Designing a minibinder for MraZ

The target is the transcriptional regulator MraZ from the Microgenomates group.

Target sequence: MVFFGEYSVSVTDGGRIAIPKKIRENLKGDVCVVTKGFDVCLAGYDKDDWTRRTAEISTVSLLDKEQIDKRRMLFSGAQELEIDEQGRLVLPKSLTQYMKFSSQKMKVIGVGDHFEIWDEAAWDAYLTHIKM

Starting binder: QSERALQRWVDFLRWMLAQAEAYLIVAERAYARDGSDETRPRRERSYDQYQLVLDLYEVARAQLEAAQ

Backbone model:
Amino acid sequence: MVFFGEYSVSVTDGGRIAIPKKIRENLKGDVCVVTKGFDVCLAGYDKDDWTRRTAEISTVSLLDKEQIDKRRMLFSGAQELEIDEQGRLVLPKSLTQYMKFSSQKMKVIGVGDHFEIWDEAAWDAYLTHIKM
Amino acid sequence: QSERALQRWVDFLRWMLAQAEAYLIVAERAYARDGSDETRPRRERSYDQYQLVLDLYEVARAQLEAAQ
Repeated sequence: MVFFGEYSVSVTDGGRIAIPKKIRENLKGDVCVVTKGFDVCLAGYDKDDWTRRTAEISTVSLLDKEQIDKRRMLFSGAQELEIDEQGRLVLPKSLTQYMKFSSQKMKVIGVGDHFEIWDEAAWDAYLTHIKM
Repeated sequence: QSERALQRWVDFLRWMLAQAEAYLIVAERAYARDGSDETRPRRERSYDQYQLVLDLYEVARAQLEAAQ
């Protein structure tokens, strides 16, 4: 299971996007987990992989208040999103606001063990920073 | 708190930390090249995200070590 490729997708119906076939083929079902990315982007994960990696973490006790704020920031945007029969999902407003979506299109990017969703202009700007 | 749950938490945070670090490296490089109004806030955001995950990871590692 490897997510790869760069795909431009149109946005319809208040955040509905088509997940590229090559990305969908590497998901184990019709649900993915979409979270805040570590840049101005979203991260998408296979539901089964996310569930396996987060198993039992709800039983870890919080030892101080600073850790709860950090956990909120890490998990508060994470959502399970269903991919419909046409291969599309609806991004919640909170996530499209987080990624600062302002273009007419998004970029879906495979990055190995997960995929990312970017505003198209933001992705194009990002590319100018990683090219040497 | 079970050792197994702490180990899973540490493993999850390591996975997140690797992702956050990858973005920080790119943002640092971009900032070092041109120091602009675009690259400065991006570097600051990437650094803050990396530090958040690193702090969680370090506490989780200490909890796991104490439980072993």

Every structure and every effect on binding here comes from a computer model's assessment of the interface, not from measurement.

1. Q: The starting binder is the first reference. Its Ala20 and Gln49 touch target Phe38, and Gln49 hydrogen-bonds to target Tyr98. What do A20F and Q49F do?

A: Predicted binding is reduced. Phe20 still meets target Phe38, but Phe49 only grazes target Lys36 and Gly37. Losing the amide's hydrogen bond may contribute.

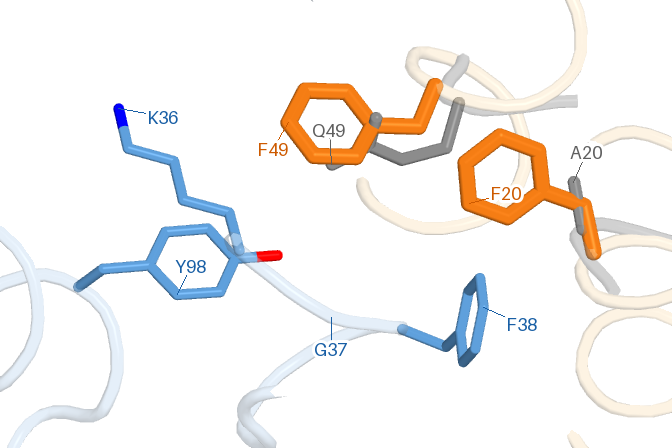
Q49F and A20F near target Phe38 and Tyr98, with old side chains gray, new ones orange and target residues blue. Dashes in these pictures mark polar contacts in a single prediction; only those that persist from model to model count as bonds in the text.

2. Q: Binder Trp15 contacts target Tyr45, Arg53 and Asp113, while binder Leu56 meets target Gln67 and Lys70. How do W15K and L56Q fare?

A: They are predicted to be severely damaging. The binder cannot be placed reliably, perhaps because both helices give up nonpolar surface.

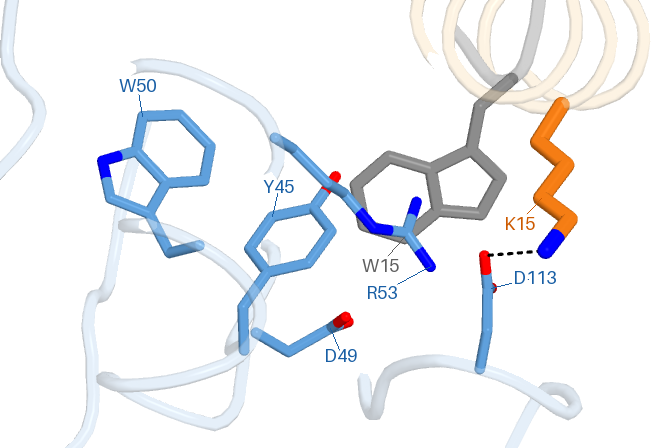
W15K with target Tyr45, Arg53 and Asp113.

3. Q: Binder Trp15 hydrogen-bonds to target Asp113, and binder Asp55 lies against target Lys70. What about W15T with D55Y?

A: Predicted binding is greatly reduced, with no dependable placement. Loss of the broad indole ring, shared with design 2, is the likely cause.

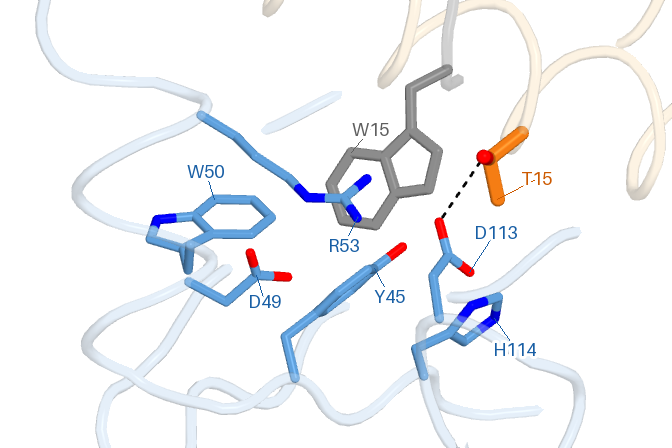
W15T with target Tyr45, Arg53 and Asp113.

4. Q: Binder Gln1 contacts target Val60 and Ser61, and binder Ala5 skims target Glu56, Thr59 and Val60. What follows from Q1R and A5K?

A: The pair is predicted to be damaging. Arg1 has no lasting contact, and Lys5 meets target Glu56 and Thr59. The lysine may crowd binder Leu6 and Arg8, which both lose packing.

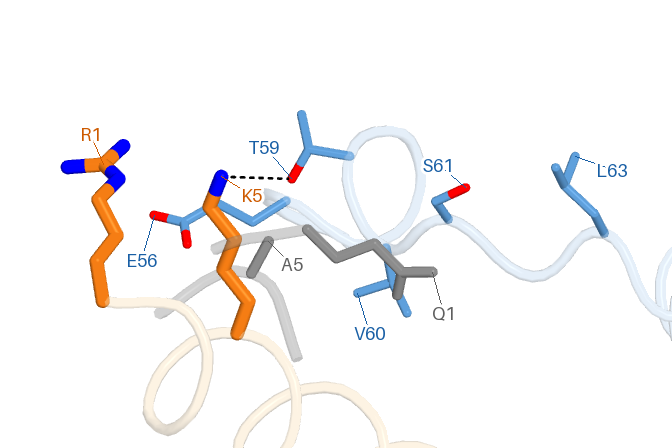
A5K and Q1R with target Glu56, Thr59 and Ser61.

5. Q: Binder Arg4 and Arg42 form salt bridges to target Glu56 and Asp39, respectively, and binder Ala20 touches target Phe38. What do R4P, A20M and R42M do?

A: Predicted binding is essentially unchanged, and the reference stays. Met20 keeps the Phe38 contact, while Met42 reaches target Tyr126 and His129. Both bridges seem dispensable, or offset by new packing.

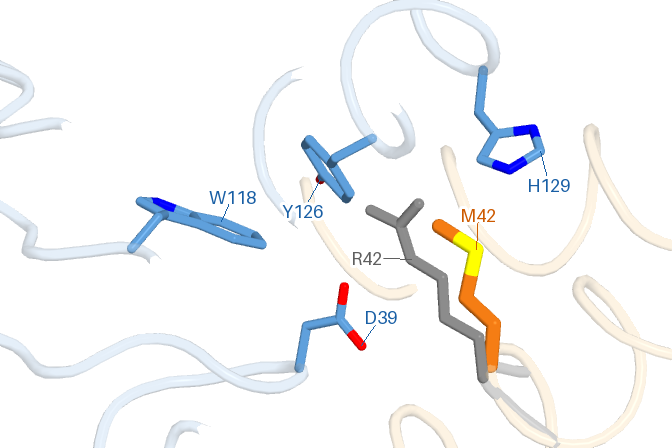
R42M with target Asp39, Tyr126 and His129.

6. Q: Binder Gln1 touches target Val60 and Ser61, Leu13 grazes target Leu74, and Leu56 meets target Gln67 and Lys70. How do Q1M, L13K and L56F fare?

A: Predicted binding is sharply reduced. No reliable complex emerges, so contacts cannot show which mutation is responsible.

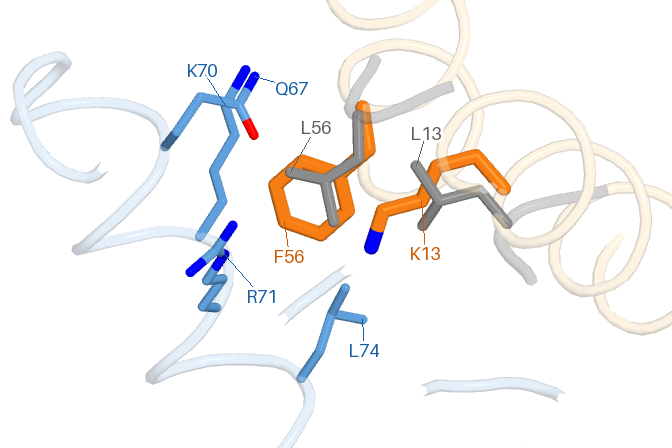
L56F and L13K with target Gln67, Lys70 and Leu74.

7. Q: Binder Ala20 and Tyr23 both touch target Phe38, and the tyrosine hydrogen-bonds to target Glu116. What happens with A20P and Y23F?

A: They are predicted to be damaging. The binder shifts, and neither position holds a steady contact. Proline, lacking a backbone NH, probably distorts the first helix.

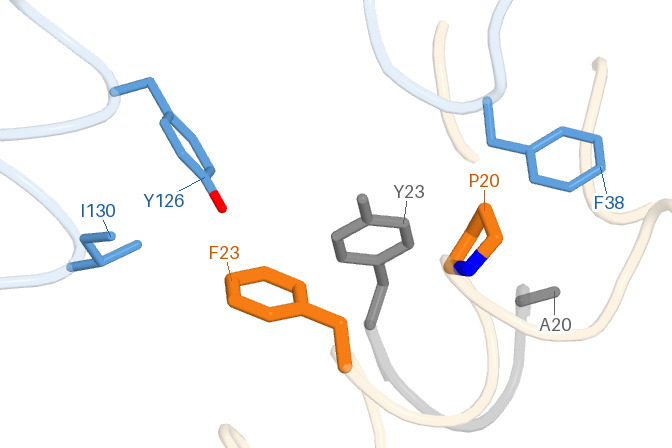
Y23F and A20P near target Phe38 and Tyr126, with the old binder overlaid on the new pose.

8. Q: Binder Arg33 brushes target Lys131, and binder Arg42 pairs with target Asp39. What about R33E and R42V?

A: These mutations are predicted to be tolerated, but are not kept. Glu33 finds no stable partner, and Val42 hardly reaches target Asp39, again suggesting that this bridge matters little.

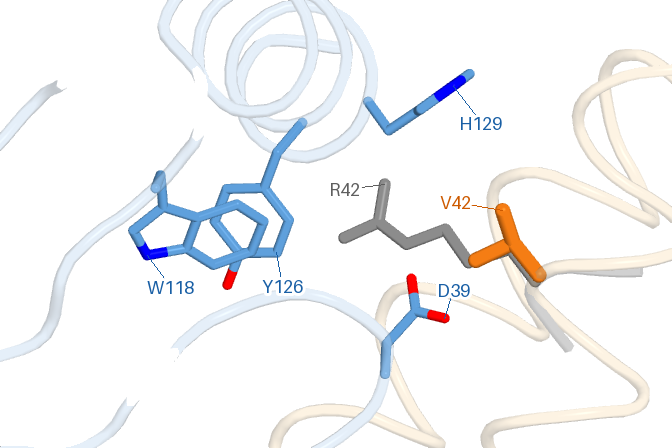
R42V with target Asp39, Tyr126 and His129.

9. Q: Binder Gln1 bonds to the backbone of target Ser61, Arg8 pairs with target Glu56, and Gln63 skims target Val60. What do Q1S, R8S and Q63H do?

A: Predicted binding is about the same, so the reference stands. Ser1 disengages, Ser8 still touches target Glu56, and His63 grazes target Asp64. The lost polar bonds may be worth little because water competes for them.

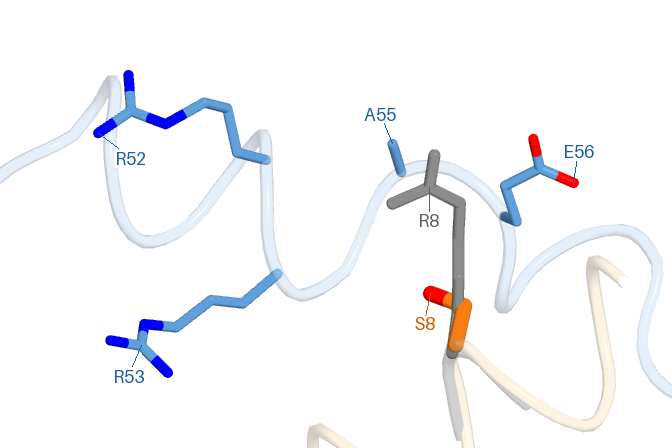
R8S with target Ala55 and Glu56.

10. Q: Binder Ala20 rests on target Phe38, and binder Asp55 on target Lys70. How do A20L and D55Y fare?

A: Predicted binding is reduced. Both contacts persist and Tyr55 adds target Glu66, but binder Gln19 loses its hydrogen bond to target Tyr45 and its packing with target His114. That disturbance may outweigh the gain.

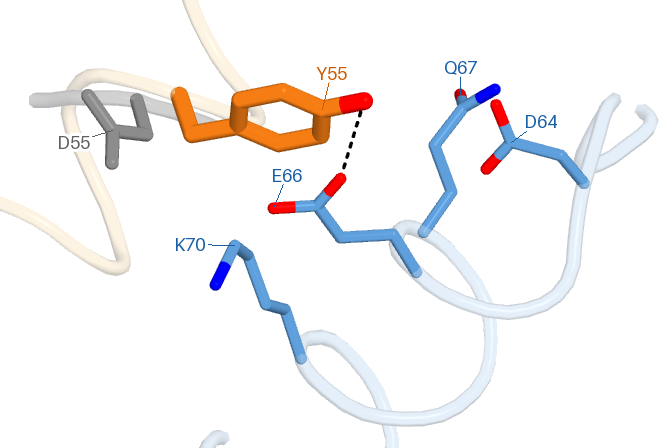
D55Y with target Glu66 and Lys70.

11. Q: Binder Met16, Tyr23 and Gln49 surround target Phe38, the latter two hydrogen-bonding to target Glu116 and Tyr98, respectively. What follows from M16Q, Y23F and Q49N?

A: Predicted binding is greatly improved, and this design becomes the reference. Gln16 stays on target Phe38. Phe23 gives up target Glu116 and nestles among target Phe38, Asp39, Cys41, Trp118 and Tyr126. Asn49 keeps the Tyr98 bond and adds one to the target's Phe38 backbone.

Shedding the hydroxyl plausibly suits this aromatic pocket, while the shorter amide fits the backbone. No mutation earns sole credit, and design 7 suggests that Y23F depends on its companions.

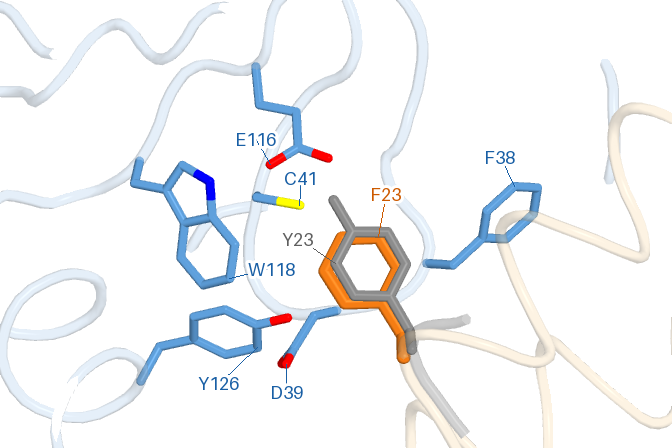
Y23F with target Phe38, Cys41, Glu116, Trp118 and Tyr126.

12. Q: Binder Leu6 touches target Val60, Trp15 lies against target Tyr45, Trp50 and Arg53, and Asn49 bonds to target Phe38 and Tyr98. What do L6M, W15K and N49V do?

A: They are predicted to be highly damaging, leaving the binder's position uncertain. Lysine probably cannot replace the indole's packing, and valine's side chain cannot hydrogen-bond.

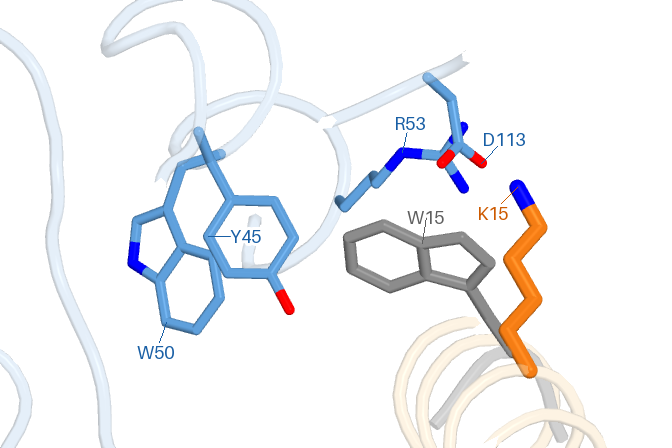
W15K near target Tyr45, Trp50 and Arg53, with the variant overlaid on the earlier pose.

13. Q: Binder Val26 meets target Tyr126 and Ile130, Val53 touches target Phe38, and Asp55 now forms a salt bridge with target Lys70. What about V26G, V53M and D55W?

A: Predicted binding is much reduced, and no trustworthy arrangement results. Glycine may loosen the first helix, and the larger residues may crowd the interface.

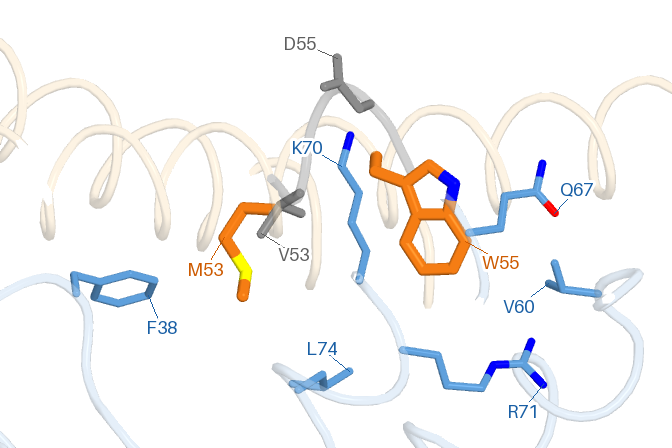
D55W and V53M with target Phe38 and Lys70.

14. Q: Binder Arg45 contacts target Asp39, Val40 and Tyr98, close to target Lys100, while binder Ser46 bonds to the target's Phe38 backbone. How do R45F and S46T fare?

A: The pair is predicted to be advantageous and joins the reference. Phe45 covers the same three residues, and Thr46 trades the backbone bond for contact with target Asp39. Keeping the packing while removing a positive charge near the target's lysine may explain the gain.

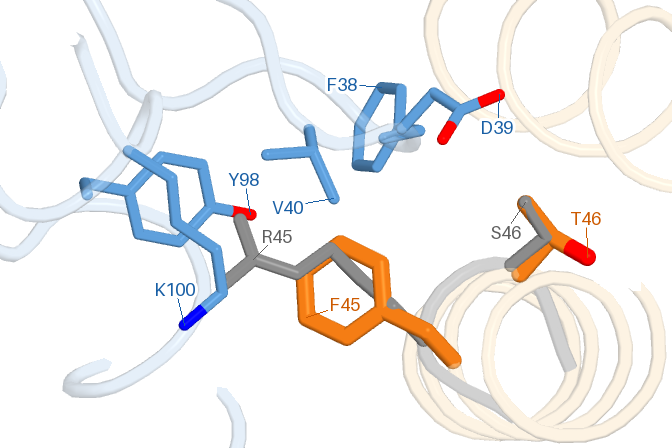
R45F and S46T with target Asp39, Val40, Tyr98 and Lys100.

15. Q: Binder Arg4 pairs with target Glu56, which binder Ala5 grazes, and binder Asn49 bonds to the target's Phe38 backbone. What happens with R4W, A5S and N49L?

A: Predicted binding is strongly reduced. The binder moves, and none of the new residues holds a contact. Since Arg4 is replaceable in design 5, the lost amide is the leading suspect.

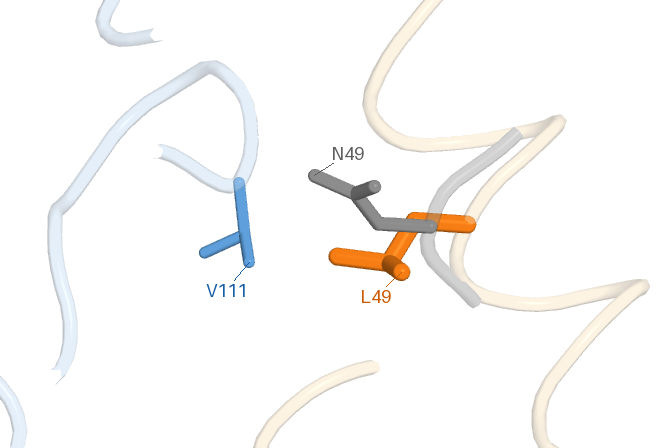
N49L and target Val111, with the old binder overlaid on the new pose.

16. Q: Binder Leu56 lies against target Lys70 and Leu74, and binder Val59 against target Leu63 and Gln67. What do L56E and V59L do?

A: They are predicted to be damaging. Glu56 gains a salt bridge to target Arg71 but loses target Leu74, and Leu59 retains only target Gln67. The charge pair apparently fails to repay the lost hydrophobic contact.

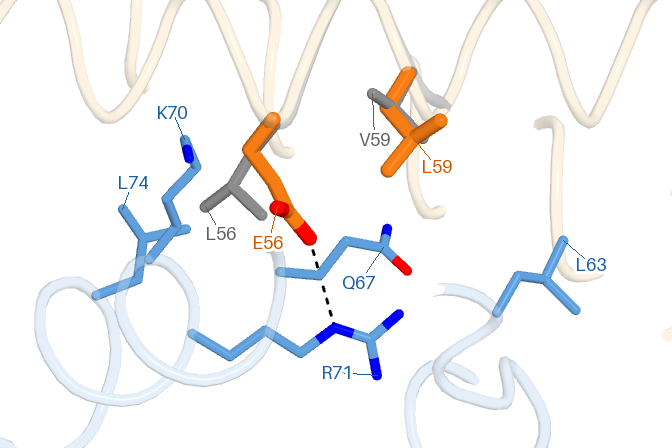
L56E and V59L with target Leu63, Arg71 and Leu74.

17. Q: Binder Gln1 touches target Ser61, while binder Arg8 and Asp55 pair with target Glu56 and Lys70, respectively. What about Q1S, R8S and D55S?

A: The serines are predicted to be tolerated, and the reference stays. Ser1 lets go, while Ser8 and Ser55 still touch their partners. Both salt bridges vanish, as does that of binder Arg4, suggesting that they contribute little.

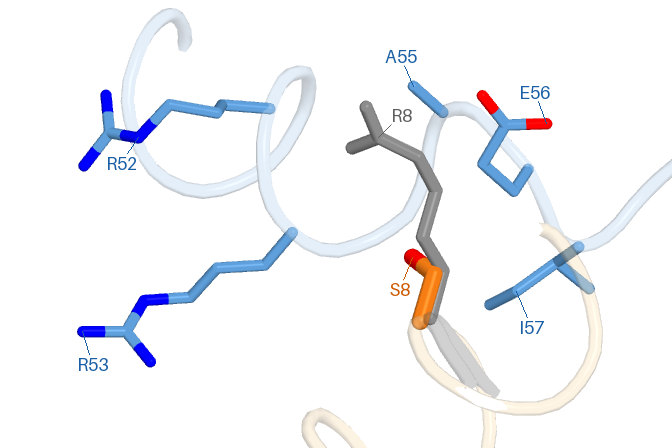
R8S with target Ala55 and Glu56.

The best overall is design 14, which carries M16Q, Y23F, R45F, S46T and Q49N. Its interface is confidently modelled, and predicted binding is greatly improved over the start.

Final binder: QSERALQRWVDFLRWQLAQAEAFLIVAERAYARDGSDETRPRREFTYDNYQLVLDLYEVARAQLEAAQ

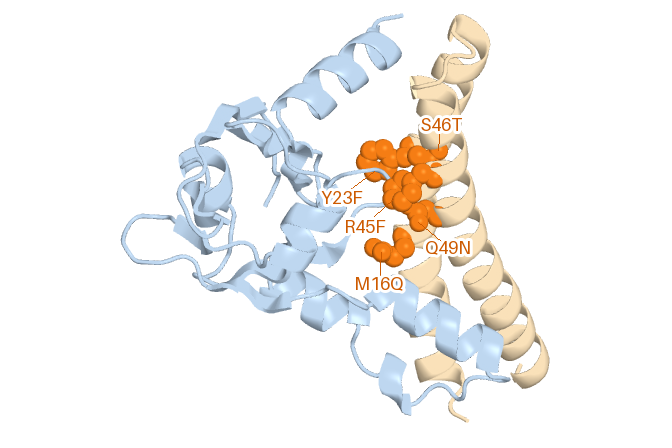
The final complex, with the target pale blue, the binder pale orange and mutated side chains as orange spheres.

The predictions favor a binder that encloses target Phe38 and its neighbors. The best combination has an aromatic Phe23 reaching target Trp118 and Tyr126, a short amide at Asn49 for the target backbone, and Gln16, Ala20 and Val53 around the ring. Uncharged Phe45 and Thr46 together cover target Asp39, Val40 and Tyr98.

They also favor keeping binder Trp15 against target Tyr45 and Arg53, and an aliphatic Leu56 against target Leu74. Binder Trp9 and Phe12 supply aromatic packing and Gln19 supplies hydrogen bonds, though none of the three is tested by mutation. Salt bridges from binder positions 4, 8, 42 and 55 appear optional.

The predictions disfavor replacing binder Trp15 or Leu56, and placing hydrophobic residues at 49, large aromatics at 55, proline at 20 or glycine at 26. Each warning is an inference from mutations made in combination.